# Antibody substitutions against the histidine kinase SypF

The target is the signal transduction histidine kinase SypF of Vibrio ishigakensis, possibly a single domain of it: MIKHRLMNMIQQDEPPKDSSSESNKERAHMSDSLIDTQVLDQMVADTSAEVLPMLIDAFLEESATRMSEIESALTTQDVKLLEFESHTLGSTALAMGARSLGNLSRAVEAHCINGQLEQAFSKGANLPPLLIQTRDALEEHKNSL

The starting antibody Fv, numbered sequentially along each chain, is: VH: QVQLVQSGAEVKKPGSSVKVSCKASGGTDDDNRYSWVRQAPGQGLEWMGWINAEFRFSNYAQKFQGRVIITADESSNTAYMELNSLKSEDTAVYYCAKEGIFPDFSSGNPIVLVLDIWGQGTMVTVSS VL: DIVLTQTPLSLPVSLGDQASISCRSSQSLLQSNGNNNLHWYLQKPGQSPKLLIYKVSNRASGVPDRFSGSGSGTDFTLKISRVEAEDLGVYFCSQIVLTLDITFGAGTKLELK

All structures and binding outcomes here are computed predictions, and none has been measured.

1. What happens when VH Phe55Tyr in CDR-H2 is combined with VL Gln31Ile in CDR-L1? The candidate ranks far worse than the starting design, which remains the parent sequence. VH Phe55 lies against target Asn103, Leu104 and Lys123, and VL Gln31 against target Thr75. The candidate cannot be placed reliably on the target. An added hydroxyl may suit the phenylalanine's site poorly, but either substitution could be responsible.

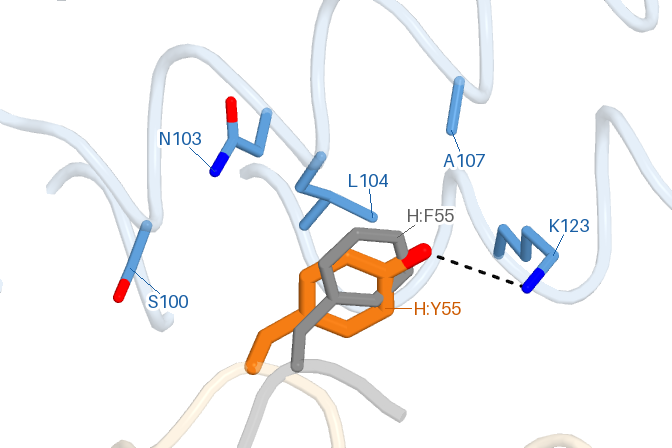
VH Phe55Tyr, with the old side chain gray, the new one orange, and target Ser100, Asn103, Leu104, Ala107 and Lys123 blue. These views use one predicted model apiece and draw its polar contacts as dashes; some don't hold up in repeat predictions, and the text doesn't count them.

2. How do VH Pro110Arg in CDR-H3 and VL Asn33Gly in CDR-L1 fare together? They give a better predicted binder, which becomes the parent sequence. The longer arginine keeps proline's contact with target Gln77 and also reaches Thr76. VL Gly33 gives up a hydrogen bond to the backbone of target Thr75, and VL Gln31 loosens from that residue. Neither substitution can be credited alone.

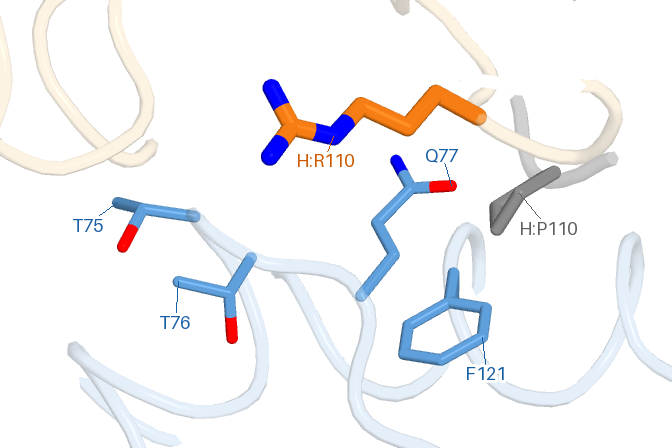
VH Pro110Arg with target Thr75, Thr76, Gln77 and Phe121.

3. What follows from VH Ile111Lys in CDR-H3 plus VL Thr99Arg in CDR-L3? The pair is predicted to be strongly deleterious and is dropped. VL Arg99 leaves target Pro129 for a salt bridge with Glu71 and contact with Ile132. In the shifted complex, VH Lys111 meets target Glu118 and Ser122 but lacks isoleucine's contact with Phe121 and backbone hydrogen bond to Gln77. VH Leu113 also leaves target Ser122. The salt bridge apparently cannot offset these losses.

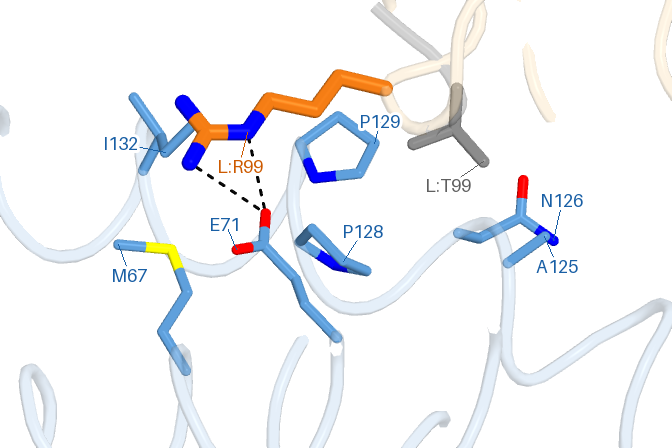
VL Thr99Arg with target residues including Glu71, Pro129 and Ile132.

4. Where does a candidate with VH Glu54Tyr, VL Ser32Arg and VL Leu98Phe rank? It ranks far worse than the parent sequence. CDR-H2 loses the salt bridge from VH Glu54 to target Lys123, which neutral tyrosine cannot replace. VL Arg32 only grazes target Ser72 and Thr75, whereas serine hydrogen-bonds to Thr75. VL Phe98 keeps target Glu71 but loses Leu74. Any of these losses may contribute.

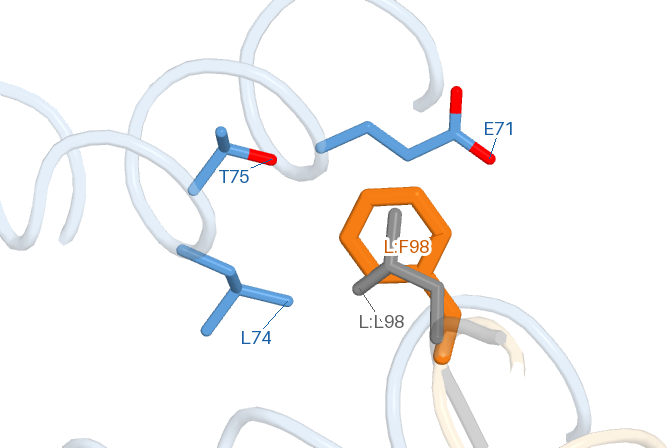
VL Leu98Phe with target Glu71, Leu74 and Thr75, the old binder overlaid on the new pose.

5. What does VH Arg110Gly do alone? It makes a poorer predicted binder, so arginine stays. Packing against target Thr76 and Gln77 gives way to a backbone hydrogen bond to Gln77 as the antibody shifts. Side-chain contact seems worth more here, and glycine may also loosen the loop.

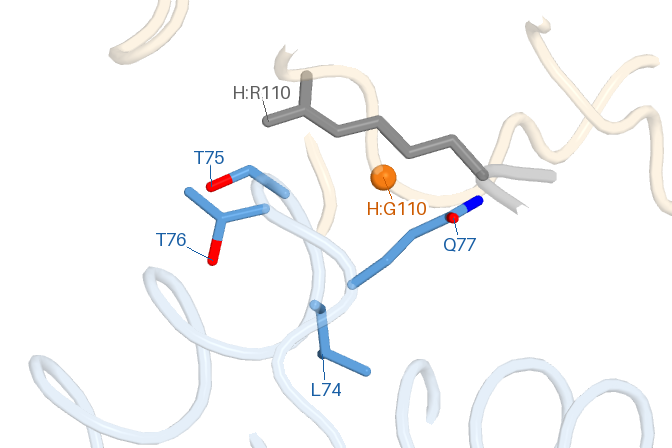
VH Arg110Gly with target Leu74 through Gln77, the old binder overlaid on the new pose.

6. What is the effect of VH Arg110Thr, VH Leu113His and VL Ser32Tyr? The combination ranks far worse and is discarded. In the parent sequence, VH Arg110 rests on target Thr76 and Gln77, VH Leu113 touches target Ser122, and VL Ser32 hydrogen-bonds to target Thr75. No dependable complex emerges to show which change does the harm.

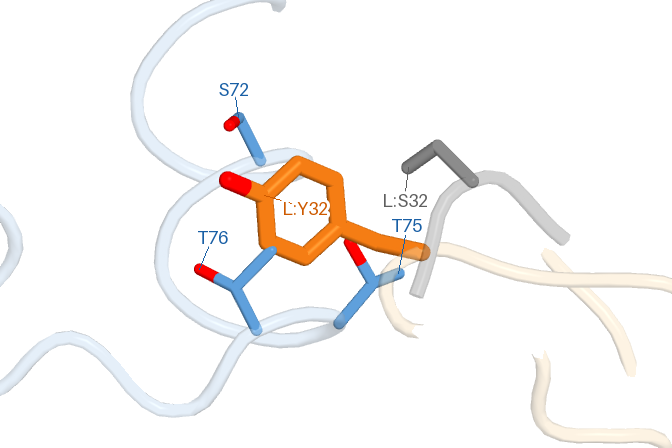
VL Ser32Tyr with target Ser72, Thr75 and Thr76, the candidate overlaid on the earlier pose.

7. How does VH Leu113Arg in CDR-H3 compare with the parent sequence? It is a much poorer predicted binder, with no trustworthy placement. Leucine sits against Ser122 on a target helix, and a longer, charged side chain is probably hard to accommodate there.

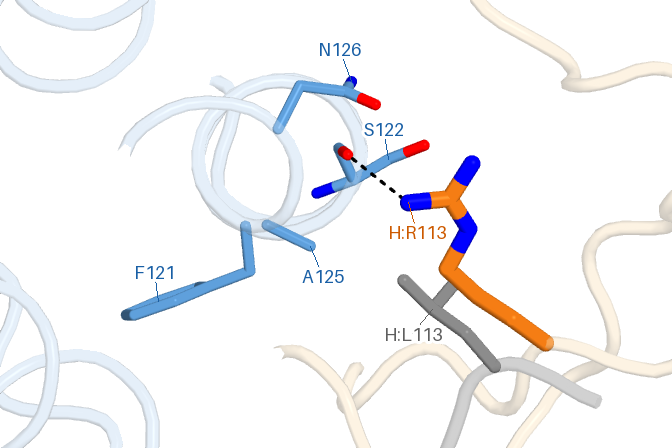
VH Leu113Arg with target Phe121, Ser122, Ala125 and Asn126.

8. What about VH Arg110Asn? It is predicted to be neutral, and the parent sequence stands. Asparagine loses target Thr76 but still lies against Gln77. Set beside the glycine result, this suggests that packing against target Gln77 matters more than arginine's charge or reach.

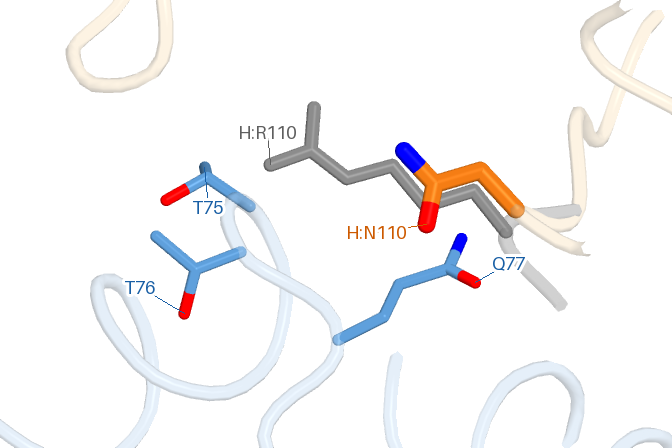
VH Arg110Asn with target Thr75, Thr76 and Gln77.

9. What comes of VH Asp30Tyr in CDR-H1 with VH Ile101Leu in CDR-H3? The candidate ranks about the same and is not adopted. Tyrosine forfeits only a faint contact with target Gln119, while leucine, similar to isoleucine in size and hydrophobicity, keeps the contact with target Glu118. A shift also brings VL Gln31 back against target Thr75.

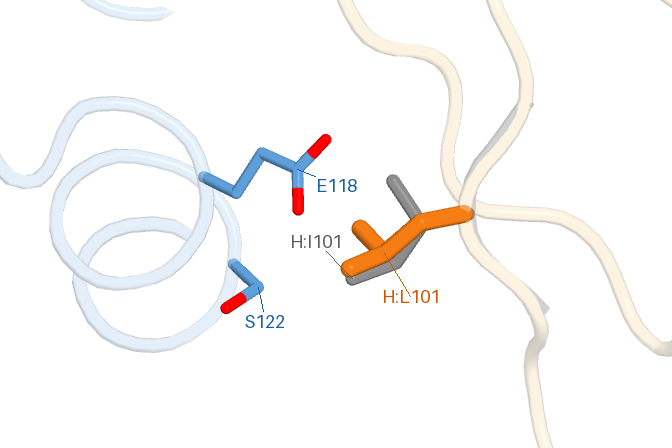
VH Ile101Leu with target Glu118 and Ser122.

10. How do VH Ile101Gly, VH Arg110Tyr and VL Leu100Lys perform? Together they are predicted to be highly deleterious, and none is kept. VH Gly101 has no side chain to lay against target Glu118. VH Tyr110 trades packing against target Thr76 and Gln77 for a backbone hydrogen bond to Gln77. VL Lys100 loses leucine's light touch on target Pro129 and Ile132, and VH Leu113 leaves target Ser122. The widespread loss of packing is a plausible cause.

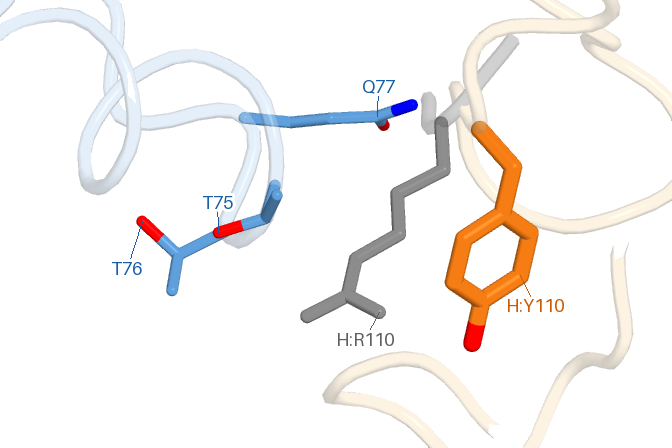
VH Arg110Tyr with target Thr75, Thr76 and Gln77.

11. Where does VH Ile111Thr rank by itself? It ranks far worse, so isoleucine stays. Threonine still meets target Phe121 but loses the contact with Glu118 and the backbone hydrogen bond to Gln77, although VH Asn109 gains a bond to that glutamine. Since lysine also loses the backbone bond, isoleucine's hydrophobic bulk may hold the loop in position to make it.

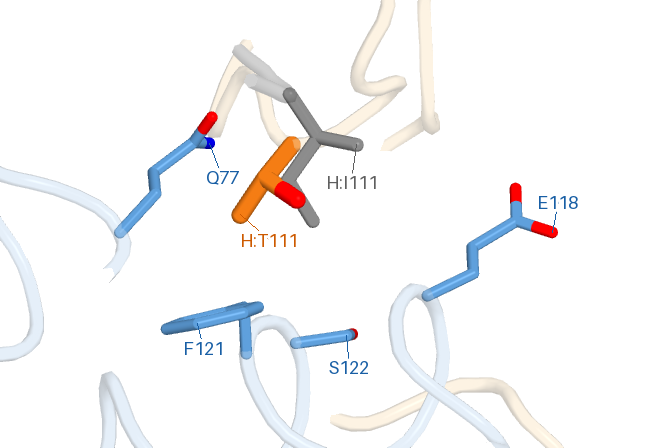
VH Ile111Thr with target Gln77, Glu118, Phe121 and Ser122.

12. What results from Arg33Tyr, Ser58Asp and Leu113His, all in VH? The candidate is a far poorer predicted binder and is set aside. In the parent sequence, VH Arg33 hydrogen-bonds to target Asn126, the VH Ser58 backbone bonds to target Gln133, and VH Leu113 meets target Ser122. The new contacts cannot be assigned with confidence. That happens with each replacement of VH Leu113, making it a suspect, though it is not isolated here.

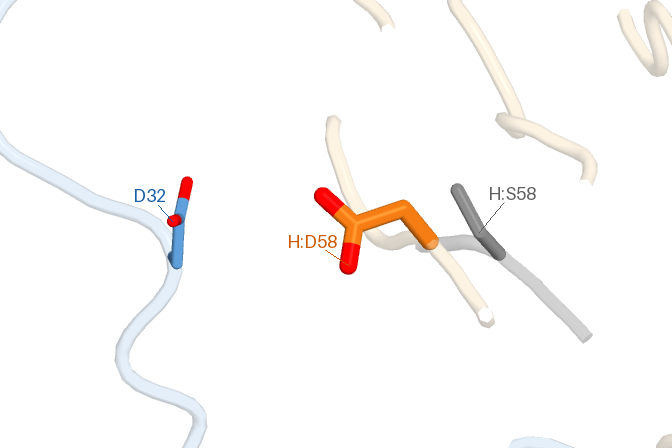
VH Ser58Asp with target Asp32.

13. How does VH Asn52Ala in CDR-H2 fare? The substitution is predicted to be neutral and is not carried forward. Alanine cannot make asparagine's hydrogen bond to target Asn126 and only brushes it. As the antibody resettles, VH Phe55 loses target Asn103, but VH Arg33 bonds to the backbone of target Ala125 and VL Gln31 meets target Thr75, perhaps compensating.

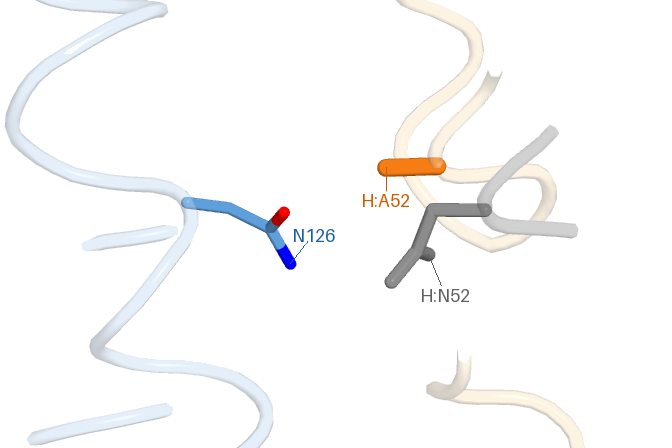
VH Asn52Ala with target Asn126.

14. What does VL Gln31Asp in CDR-L1 do? It is predicted to be beneficial and enters the parent sequence. Glutamine only skims target Thr75, whereas aspartate settles against it, and the VL Gly33 backbone gains a hydrogen bond to the same threonine. The shorter side chain may let the loop sit closer to this helix.

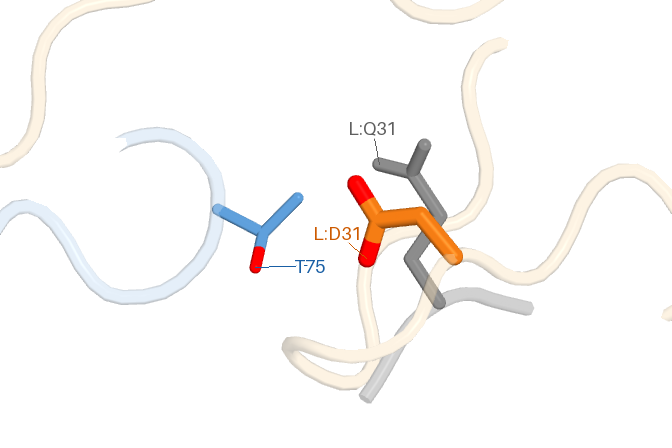
VL Gln31Asp with target Thr75.

15. What is the outcome of VH Arg56Ile in CDR-H2 with VH Glu99Asp and VH Asp116Asn in CDR-H3? The candidate ranks better and becomes the parent sequence. None of the old residues touches the target consistently, and only VH Ile56 now brushes it, at Met30 and Ser100, so direct contacts do not explain the gain. It may come from repositioning: VH Phe55 gains target Ala107, VL Leu98 gains target Pro128 and VL Leu100 gains target Asn126, although VL Thr99 loses a hydrogen bond to the backbone of target Ala125.

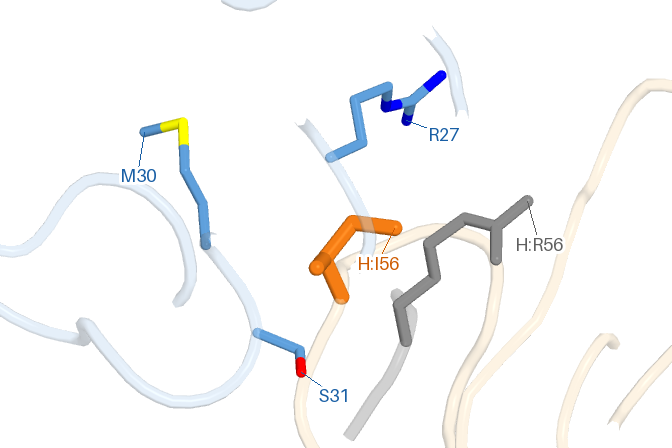
VH Arg56Ile with target Arg27, Met30 and Ser31.

16. How does a candidate with VH Ser58Ala, VH Arg110Pro and VL Leu100Ala compare? It is a much poorer predicted binder and is not kept. VH Ala58 preserves the backbone hydrogen bond to target Gln133. VH Pro110 keeps target Gln77 but loses Thr76 and arginine's bond to the Thr75 backbone, while the small VL Ala100 no longer reaches target Ala125, Asn126 or Pro129. CDR-H3 gains some contacts in the shifted complex, but VH Ile111 loses target Gln77 and Glu118, and VH Phe55 loses its backbone bond to target Ser100. No single substitution can be blamed.

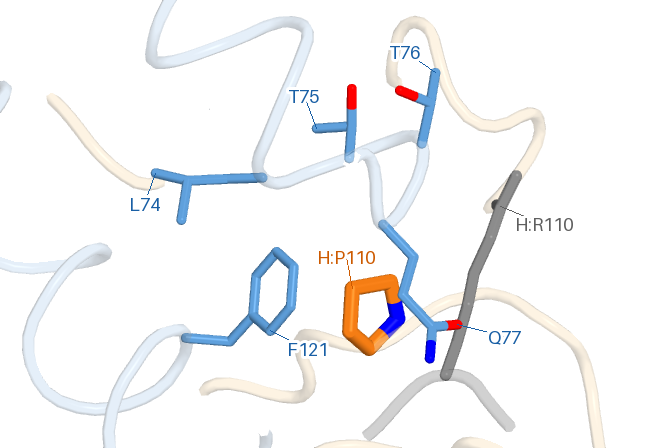
VH Arg110Pro with target Leu74 through Gln77 and Phe121.

The best design overall is candidate 15, a far better predicted binder than the start. It carries Arg56Ile, Glu99Asp, Pro110Arg and Asp116Asn in VH, and Gln31Asp and Asn33Gly in VL: VH: QVQLVQSGAEVKKPGSSVKVSCKASGGTDDDNRYSWVRQAPGQGLEWMGWINAEFIFSNYAQKFQGRVIITADESSNTAYMELNSLKSEDTAVYYCAKDGIFPDFSSGNRIVLVLNIWGQGTMVTVSS VL: DIVLTQTPLSLPVSLGDQASISCRSSQSLLDSGGNNNLHWYLQKPGQSPKLLIYKVSNRASGVPDRFSGSGSGTDFTLKISRVEAEDLGVYFCSQIVLTLDITFGAGTKLELK

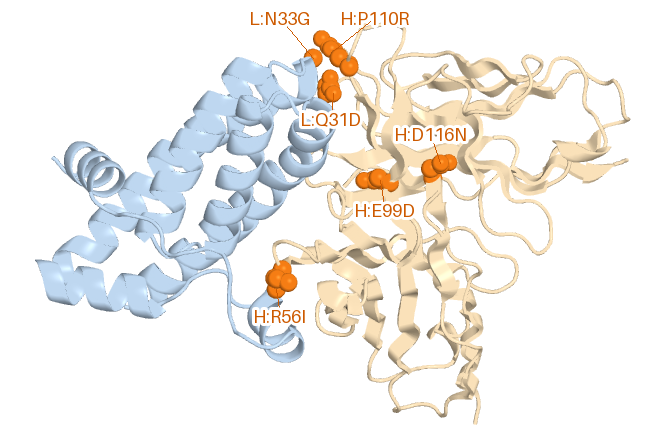
The whole final complex, with the target pale blue, the antibody pale orange and side chains that differ from the start as orange spheres.

The predictions favor a CDR-H3 that lays aliphatic side chains along the target helix bearing Glu118, Phe121 and Ser122. Single substitutions support VH Ile111 and VH Leu113 most clearly, while VH position 101 appears to accept isoleucine or leucine. At VH position 110, they favor a side chain that rests against target Gln77, with arginine and asparagine about equal. Around target Thr75, they favor the compact VL Asp31, Ser32 and Gly33, which supply close contact and hydrogen bonds.

Evidence from combined substitutions, which is less certain, favors acidic VH Glu54 opposite target Lys123, aromatic VH Phe55 against target Leu104, and VL Leu98 and Leu100 against target Pro128 and Pro129. VH Trp50 and Phe57 cover target Pro129 and Leu130 but are untested, and the VH Asn52 hydrogen bond appears dispensable.

The predictions argue against polar or charged replacements at VH positions 111 and 113, against glycine at VH position 110, and against giving up established packing for an isolated new hydrogen bond or salt bridge.